# Side-chain substitutions in a nanobody against RelE1

The target was the putative toxin RelE1 from Nitrosotenuis.

Target sequence: MFEVNAKNSVLKFIKKTDSKTRQRLKDIIITLKDNPVPARIYDVANLKGFDSTYRLRIGSLRLVYDVFWVDKKILLHKIETRESVYESM

Starting nanobody (the binder), numbered sequentially along the chain: DVQLVESGGGLVQPGGSLRLSCAASGRSFSDYSMGWFRQAPGKEREFVVAINPGGRTLDAVSLEGRFTISRDNAKNTVYLQINSLRPEDTAVYYCASVRGSVSNPELWELLIAYWGQGTLVTVSS

A model of the two together, with the target as the first chain:
Amino acid sequence: MFEVNAKNSVLKFIKKTDSKTRQRLKDIIITLKDNPVPARIYDVANLKGFDSTYRLRIGSLRLVYDVFWVDKKILLHKIETRESVYESM
Amino acid sequence: DVQLVESGGGLVQPGGSLRLSCAASGRSFSDYSMGWFRQAPGKEREFVVAINPGGRTLDAVSLEGRFTISRDNAKNTVYLQINSLRPEDTAVYYCASVRGSVSNPELWELLIAYWGQGTLVTVSS
């Protein structure tokens, strides 16, 4: 089972978002702890150009996270909108 | 389902010590991180300390190490030892559980699966 942490930007998003989105994030994080790449349940794929960084779609949002396979750790990196994909690097 | 029952609260003098217990019912206790939160009158509930399934602890920095968590998987029980008690430690103390490991106190608040009903600790001279 994977240990989960989050960057401050993700924590701030969780505090500010609506209760429906917060519940979806909770369910996703619970799933990631058992299966870091839950492709059968969620729209998840590697982030372009990265081997151990993934993006997971949450409606109009994307969760970007890093998986440290050897240490069995997950870092929730950021949450971004679809519009920011062209500007995000 | 899991039920959590806290006990051991009471009235203590400043500088004293107190040991709280949390008995858990249900299966897979050893798969859960166990944690303590507290809520003082008129304040928001805050994280105190947690222990993961492997025995690693996560402490709130502001509490200066006066709070020690331990677990007994054979008895499905988690303990909170509170030392050098201060009047500001007066609060209802809640036991909580999260499946697996979480290394961030703010994620703990999101991911809690079960809450206890609380036990009151009063620190007064």
């Amino acid at each position: 089972m994977f240990e989960v942490n989050a960057k401050n930007s993700v924590l701030k998003f969780i505090k500010k978002t609506d209760s429906k989105t917060r519940q979806r994030l909770k369910d996703i994080i619970i799933t990631l702890k058992d299966n870091p790449v839950p492709a059968r349940i969620y729209d998840v794929a590697n982030l372009k150009g990265f081997d151990s960084t993934y993006r997971l779609r949450i409606g109009s949002l994307r969760l970007v996270y890093d998986v440290f396979w050897v240490d069995k750790k997950i870092l929730l990196h950021k949450i971004e909108t679809r519009e920011s994909v062209y500007e995000s690097m | 389902d899991v039920q959590l029952v806290e006990s051991g609260g009471g009235l203590v003098q400043p500088g004293g010590s107190l040991r709280l217990s949390c008995a858990a019912s249900g299966r897979s206790f050893s798969d859960y991180s166990m944690g303590w939160f507290r809520q003082a009158p008129g304040k928001e509930r805050e994280f105190v300390v947690a222990i993961n399934p492997g025995g690693r602890t996560l402490d709130a920095v502001s509490l200066e190490g006066r709070f020690t968590i331990s677990r007994d998987n054979a008895k499905n029980t988690v303990y909170l030892q509170i030392n050098s008690l201060r009047p500001e430690d007066t609060a209802v103390y809640y036991c909580a559980s999260v499946r697996g490991s979480v290394s961030n106190p703010e994620l703990w608040e999101l991911l809690i699966a079960y809450w206890g009903q609380g036990t009151l600790v009063t620190v007064s001279s």

All structures and binding outcomes here are computed predictions, with no affinity measurements behind them.

## CDR3 against the target's helices and strand

Round 1 introduced p.Leu110Val into the starting design, which served as the current lead. One would expect this variant to bind the target far more weakly than the lead. In the binder's CDR3 loop, Leu110 had packed against the target's helical residues Ile14, Arg22 and Lys26. With valine, the complex could not be modelled reliably. Shorter and branched nearer the backbone, valine may have fitted this patch poorly.

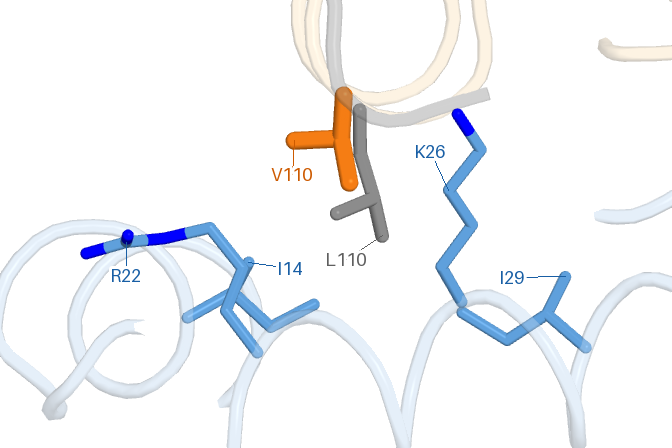
The p.Leu110Val site, with the old side chain in gray, the new one in orange, and target Ile14, Arg22, Lys26 and Ile29 in blue. Throughout, dashed lines are the polar contacts of just the one model drawn; a bond that most other predictions lack is treated as absent in the text.

Round 2 tried p.Leu110Arg. The predicted binding outcome, relative to the current lead, was a large loss. Again no dependable complex emerged. Arginine had ample reach, but probably brought positive charge too near the target's Arg22 and Lys26, whose hydrocarbon stems leucine could touch without repulsion.

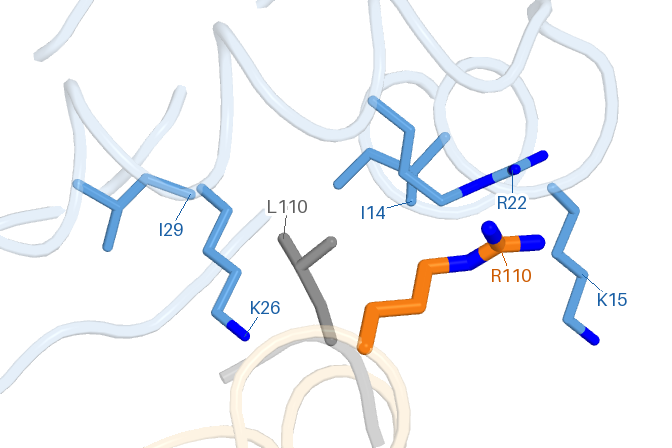
The p.Leu110Arg variant laid onto the earlier design's pose, near target Ile14, Arg22 and Lys26.

With p.Ser101Arg introduced in round 3, predicted affinity held roughly steady. Binder Ser101 had packed on target Glu3 and formed a backbone-to-backbone hydrogen bond with Val4 in the same strand. Arginine kept the packing and added a salt bridge to Glu3 and a backbone hydrogen bond to target Lys33. However, binder positions 101 and 103 lost their bonds to Val4, and binder Leu111 left target Lys26. Gains and losses apparently cancelled, and serine stayed.

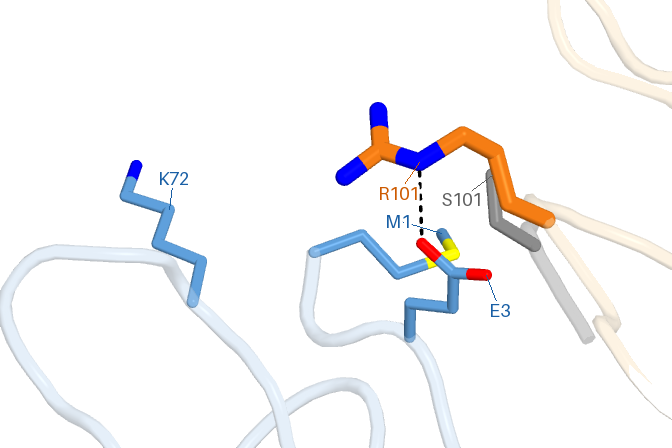
The p.Ser101Arg site with target Met1, Glu3 and Lys72.

Round 4 combined p.Arg99Leu + p.Ser103Asn + p.Leu110Gln. Between this variant and the current lead, the better predicted binder was the lead, by far. Binder Arg99 had packed on target Met1, hydrogen-bonded through backbone to Lys33 and formed a salt bridge with Asp34, while binder Ser103 had bonded to target Glu3, Val4 and Asn5. The variant, which had no credible placement, removed that charge, enlarged residue 103 and made residue 110 polar. Any of these could have been responsible.

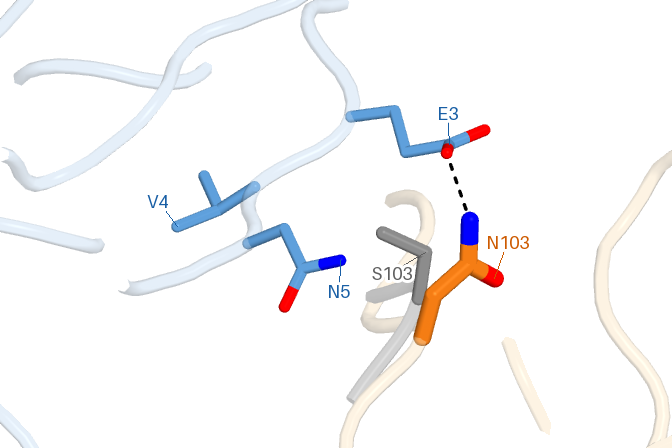
The p.Ser103Asn site with target Glu3, Val4 and Asn5.

Round 5 made p.Ile112Ala, after which the binder was predicted to hold the target more tightly than the current lead did. Both side chains only grazed target Lys26, but binder Ser101 gained a backbone hydrogen bond to target Lys33. Trimming a peripheral residue may have let CDR3 settle differently. This variant became the current lead.

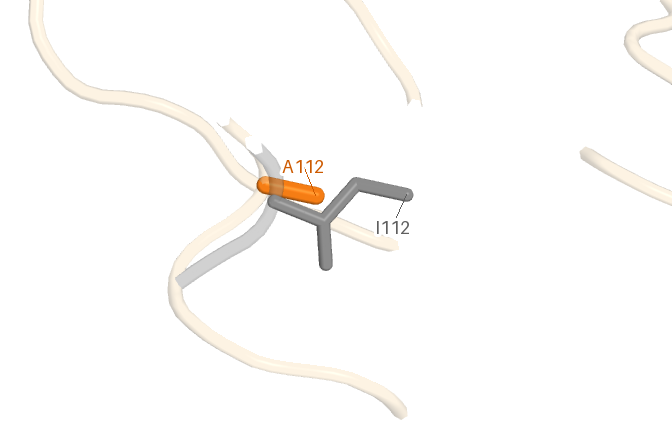
The p.Ile112Ala site, with no target residue close enough to be drawn.

## The CDR3 segment facing target Asn5 and Leu11

In round 6, p.Asn104Glu + p.Glu106Asp + p.Leu107Gly rendered the binder much less potent in predicted binding. All these binder positions had packed on target Leu11. Asn104 had also hydrogen-bonded to target Asn5, and Leu107 had covered target Val4, Asn5 and Ala6. No trustworthy complex was obtained. Glycine's lack of a side chain was a plausible cause, though the acidic substitutions could have contributed.

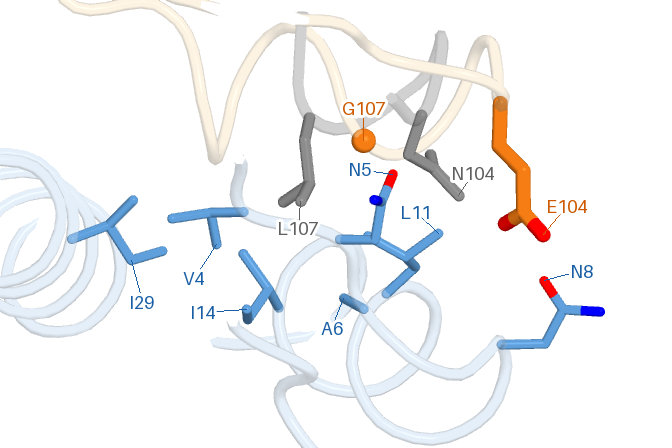
The p.Leu107Gly and p.Asn104Glu sites with target Val4, Asn5, Ala6 and Leu11.

Round 7 tested p.Asn104Tyr + p.Glu106Phe. This variant would be expected to bind far more weakly than the current lead. Both substitutions put aromatic rings where polar side chains had rested on target Leu11, and the binder's placement became uncertain. Rings can pack well on leucine, but this pair may have been too bulky.

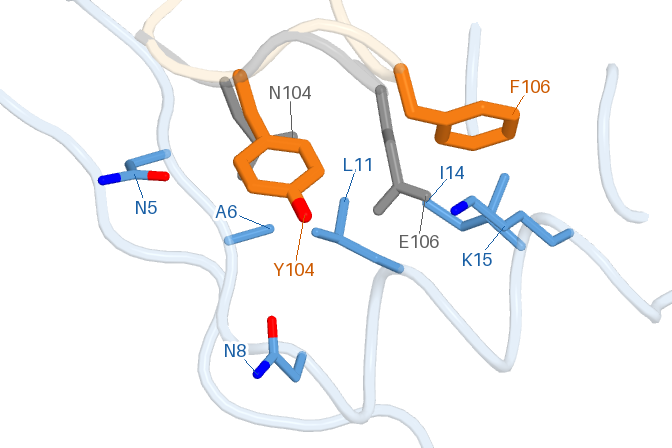
The p.Asn104Tyr and p.Glu106Phe sites with target Asn5, Leu11 and Lys15.

For p.Ser103Ala + p.Leu107Ile in round 8, the predicted outcome against the current lead was a gain. Binder Ala103 gave up serine's side-chain hydrogen bonds, but packed on target Glu3 and Asn5 and kept the backbone pairing with Val4. Binder Ile107 retained only target Ala6 and Leu11. Nearby, binder Ser101 gained a hydrogen bond to target Glu3, and binder Asn104 packed on target Asn5. The serine hydroxyl at 103 thus seemed dispensable, although neither substitution could be credited alone. Both were carried forward.

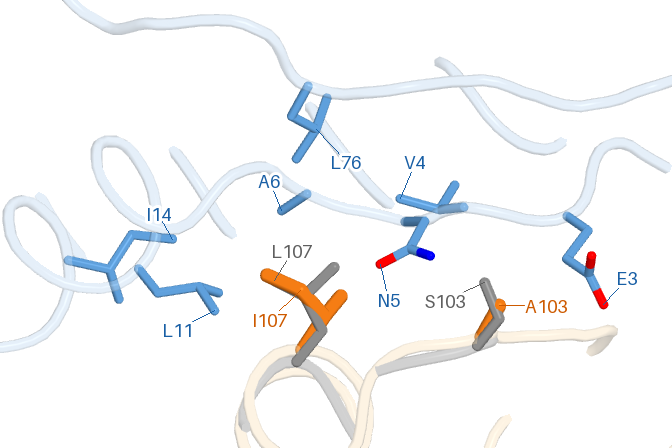
The p.Leu107Ile and p.Ser103Ala sites with target Glu3, Val4, Asn5, Ala6 and Leu11.

With p.Ala103Val in round 9, predicted affinity fell sharply. Valine kept alanine's packing on target Glu3 and Asn5 and its backbone bond to Val4, so the contacts did not explain the result. A branched side chain may have been cramped so close to the strand.

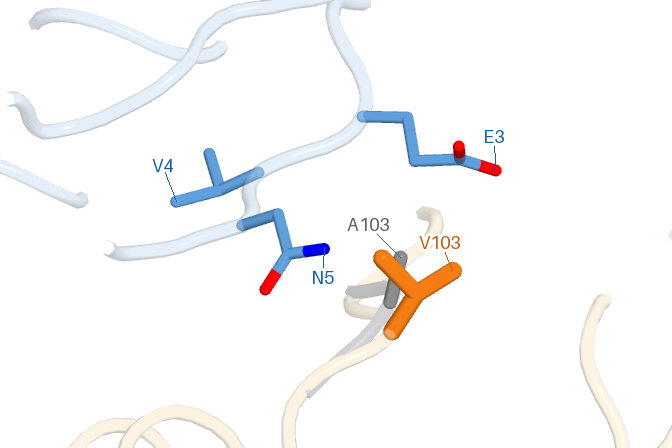
The p.Ala103Val site with target Glu3, Val4 and Asn5.

Round 10 combined p.Ala103Ser + p.Asn104Gly + p.Leu110Ile. Of the two designs, the current lead was much the better predicted binder. The variant could not be positioned with confidence. Serine had been tolerated at 103 earlier, so suspicion fell more on glycine, which removed the side chain touching target Asn5 and Leu11, and on isoleucine, which shared valine's branching at 110.

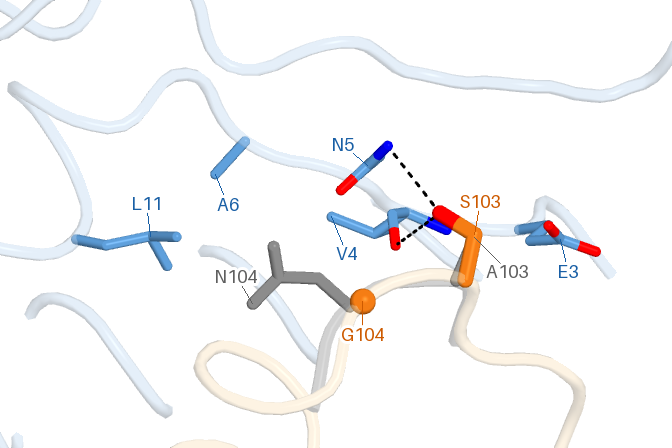
The p.Ala103Ser and p.Asn104Gly sites with target Glu3, Val4, Asn5 and Leu11.

After p.Ile107Leu + p.Trp108Phe in round 11, the modelled binder held the target more loosely than the current lead did. Leucine at 107 regained target Val4 and Asn5 but lost Ala6, and neither aromatic residue at 108 made lasting contact. Binder Leu110 gained a backbone hydrogen bond to target Lys26, while binder Ser101 lost its bonds to target Glu3 and Lys33, and binder Asn104 its bond to target Asn5. Either substitution might have shifted the loop.

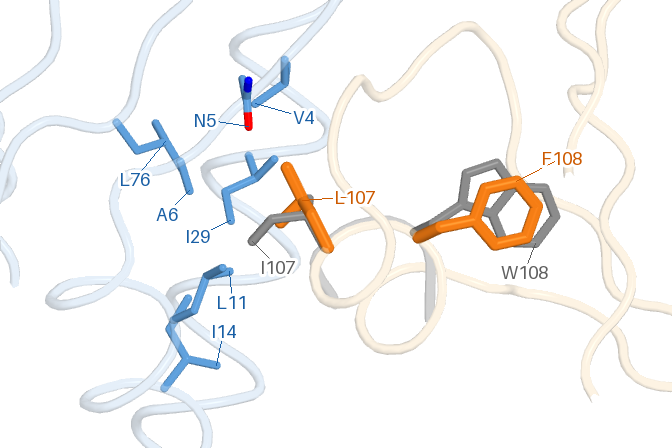
The p.Ile107Leu and p.Trp108Phe sites with target Val4, Asn5, Ala6 and Leu11.

## CDR3 packing and the neighbouring loops

In round 12, p.Ser28Thr + p.Asn104Val + p.Leu111Ile made the binder more potent in predicted binding. Binder residue 28, in CDR1, had no stable target contact before or after. Val104 gave up the hydrogen bond to target Asn5 and only brushed the surface, and binder Ser101 lost its bond to target Glu3. Ile111, however, extended leucine's packing on target Lys26 and Ile29 to Ile30 and Lys33, and binder Ile107 reached target Ile29. Broader hydrophobic coverage of the helix was a plausible explanation, though no substitution was tested alone. All three entered the current lead.

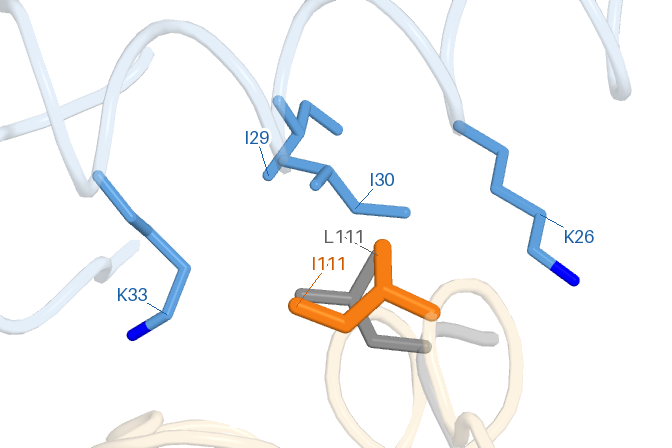
The p.Leu111Ile site with target Lys26, Ile29, Ile30 and Lys33.

Round 13 tried p.Ile107Phe. One would predict far weaker binding than for the current lead. The ring added target Val4 and Asn5 to isoleucine's contacts with Ala6, Leu11 and Ile29. Yet binder Ser101 and Ala103 lost their backbone pairing with Val4, and binder Ile111 lost target Lys33. The extra bulk probably pried the loop from the strand, so touching more residues did not help.

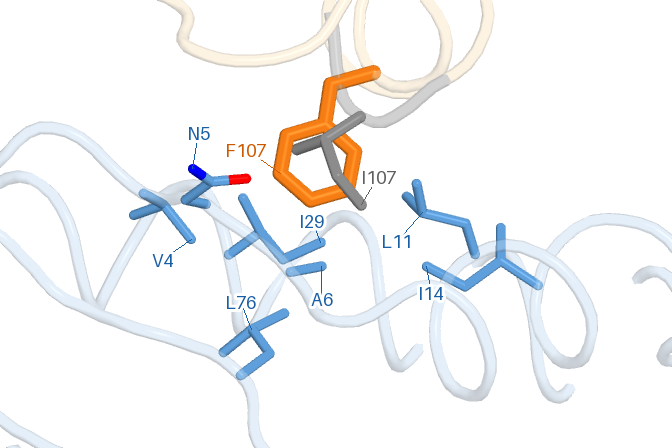
The p.Ile107Phe site with target Val4, Asn5, Ala6, Leu11 and Ile29.

For p.Glu106Gln in round 14, the predicted outcome against the current lead was a wash. Glutamine packed on target Leu11 as glutamate had, and binder Val104 now packed there too. The charge at 106 seemed to matter little, and the lead kept glutamate.

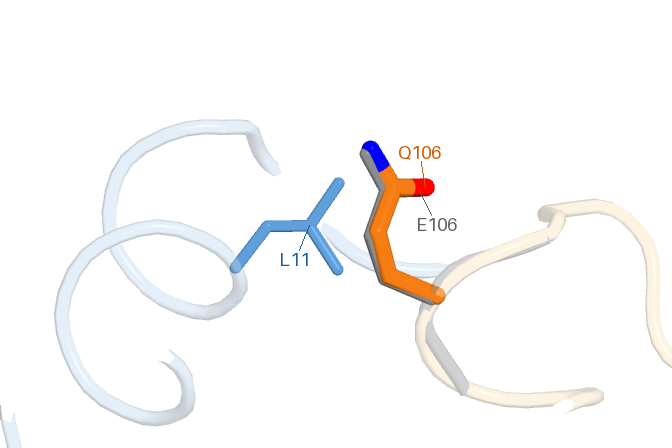
The p.Glu106Gln site with target Leu11.

With p.Ser101Thr + p.Leu110Phe + p.Ala112Ser in round 15, computed affinity dropped steeply. Binder Phe110 added target Leu25 and Ile29 to leucine's contacts, but binder Ile111 lost target Lys26. Binder Thr101 lacked serine's backbone bond to target Val4, and Ser112, like alanine, merely skimmed target Lys26. The ring or the branched threonine may have displaced the loop.

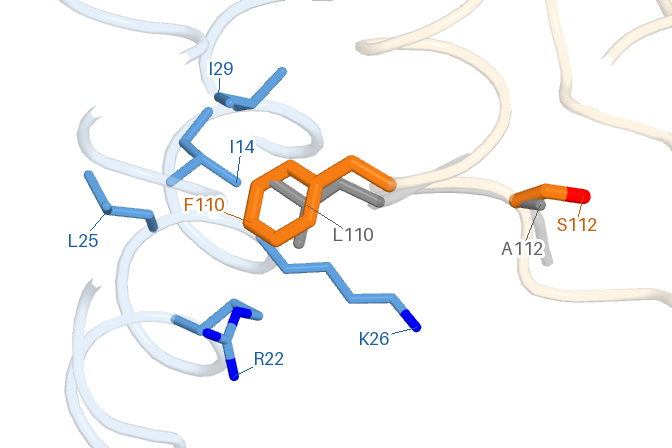
The p.Leu110Phe and p.Ala112Ser sites with target Ile14, Arg22, Leu25, Lys26 and Ile29.

Round 16 paired p.Gly100Tyr + p.Ile111Leu. Of this variant and the current lead, the lead was predicted to bind far better. No reliable complex was found. Leucine at 111 had been compatible with earlier complexes, making tyrosine the likelier cause. Binder Gly100 had lightly touched target Met1 and Lys33, and a ring there may have lacked room or restricted the backbone.

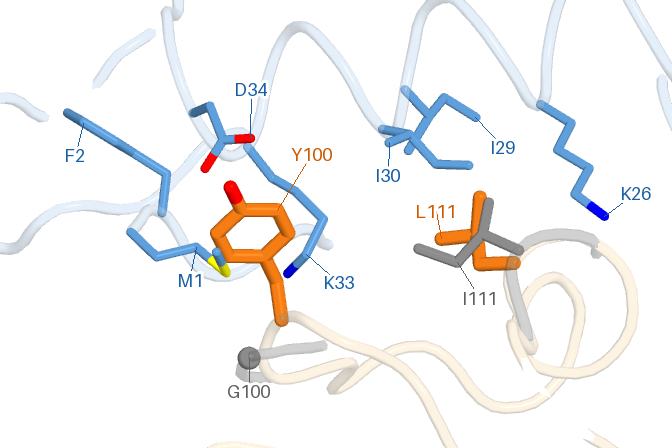
The p.Ile111Leu and p.Gly100Tyr sites laid onto the earlier design's pose, near target Met1, Lys26, Ile29 and Lys33.

After p.Arg56Lys + p.Leu110Tyr in round 17, the binder was predicted to hold on far more loosely than the current lead. Binder Arg56, in CDR2, had formed a salt bridge with target Glu3. Lysine kept the charge with a different reach and geometry, while tyrosine brought a large, polar-tipped ring to leucine's helical patch. With no convincing model of the complex, their effects could not be separated.

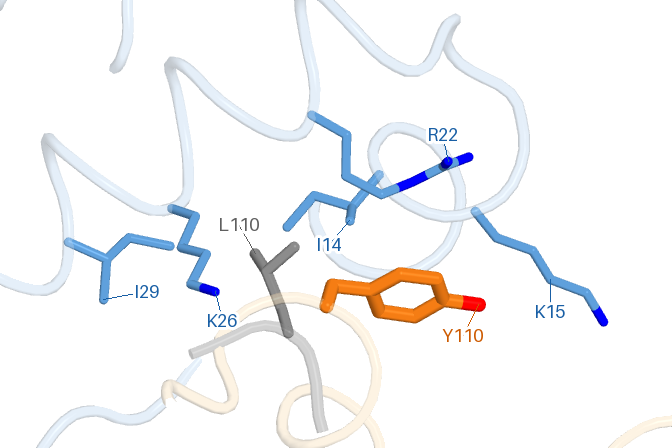
The p.Leu110Tyr site with target Ile14, Arg22, Lys26 and Ile29.

## The interface as a whole

The best design was the round 12 variant, predicted to bind far better than the start, with a confidently modelled interface. It carried p.Ser28Thr + p.Ser103Ala + p.Asn104Val + p.Leu107Ile + p.Leu111Ile + p.Ile112Ala.

Final sequence: DVQLVESGGGLVQPGGSLRLSCAASGRTFSDYSMGWFRQAPGKEREFVVAINPGGRTLDAVSLEGRFTISRDNAKNTVYLQINSLRPEDTAVYYCASVRGSVAVPEIWELIAAYWGQGTLVTVSS

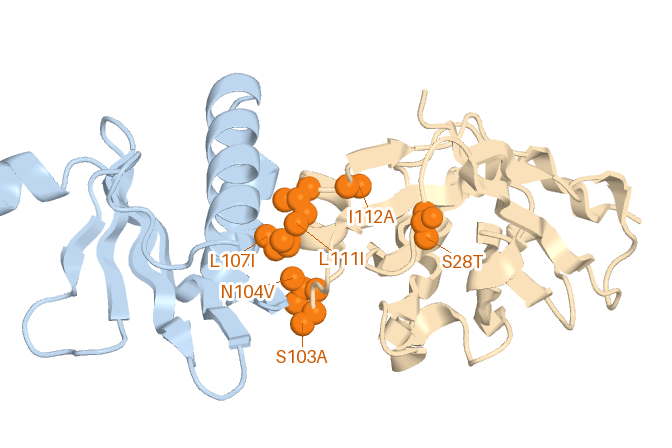
The final complex, with the target pale blue, the binder pale orange and the side chains that differ from the start as orange spheres.

The predictions favored a CDR3 that paired its backbone with target Val4, using small residues at binder positions 101 and 103, serine and alanine in the best design. Against the target's helices they favored medium aliphatic side chains: Ile107 on Leu11 and Ile29 as well as the strand's Ala6, Leu110 on Ile14, Arg22 and Lys26, and Ile111 along Lys26 to Lys33. Binder Arg56 and Arg99 supplied salt bridges to target Glu3 and Asp34, although neither was varied alone. Alanine was preferred to isoleucine at binder position 112, and 106 accepted glutamate or glutamine.

The predictions argued against valine at binder position 103, phenylalanine at 107 and replacing Leu110, where every variant tried fared much worse. Combinations that put glycine at 104 or 107, or aromatic rings at 100, 104 or 106, were also disfavored. Added bulk was best avoided wherever it cost the loop its backbone pairing with the target's strand.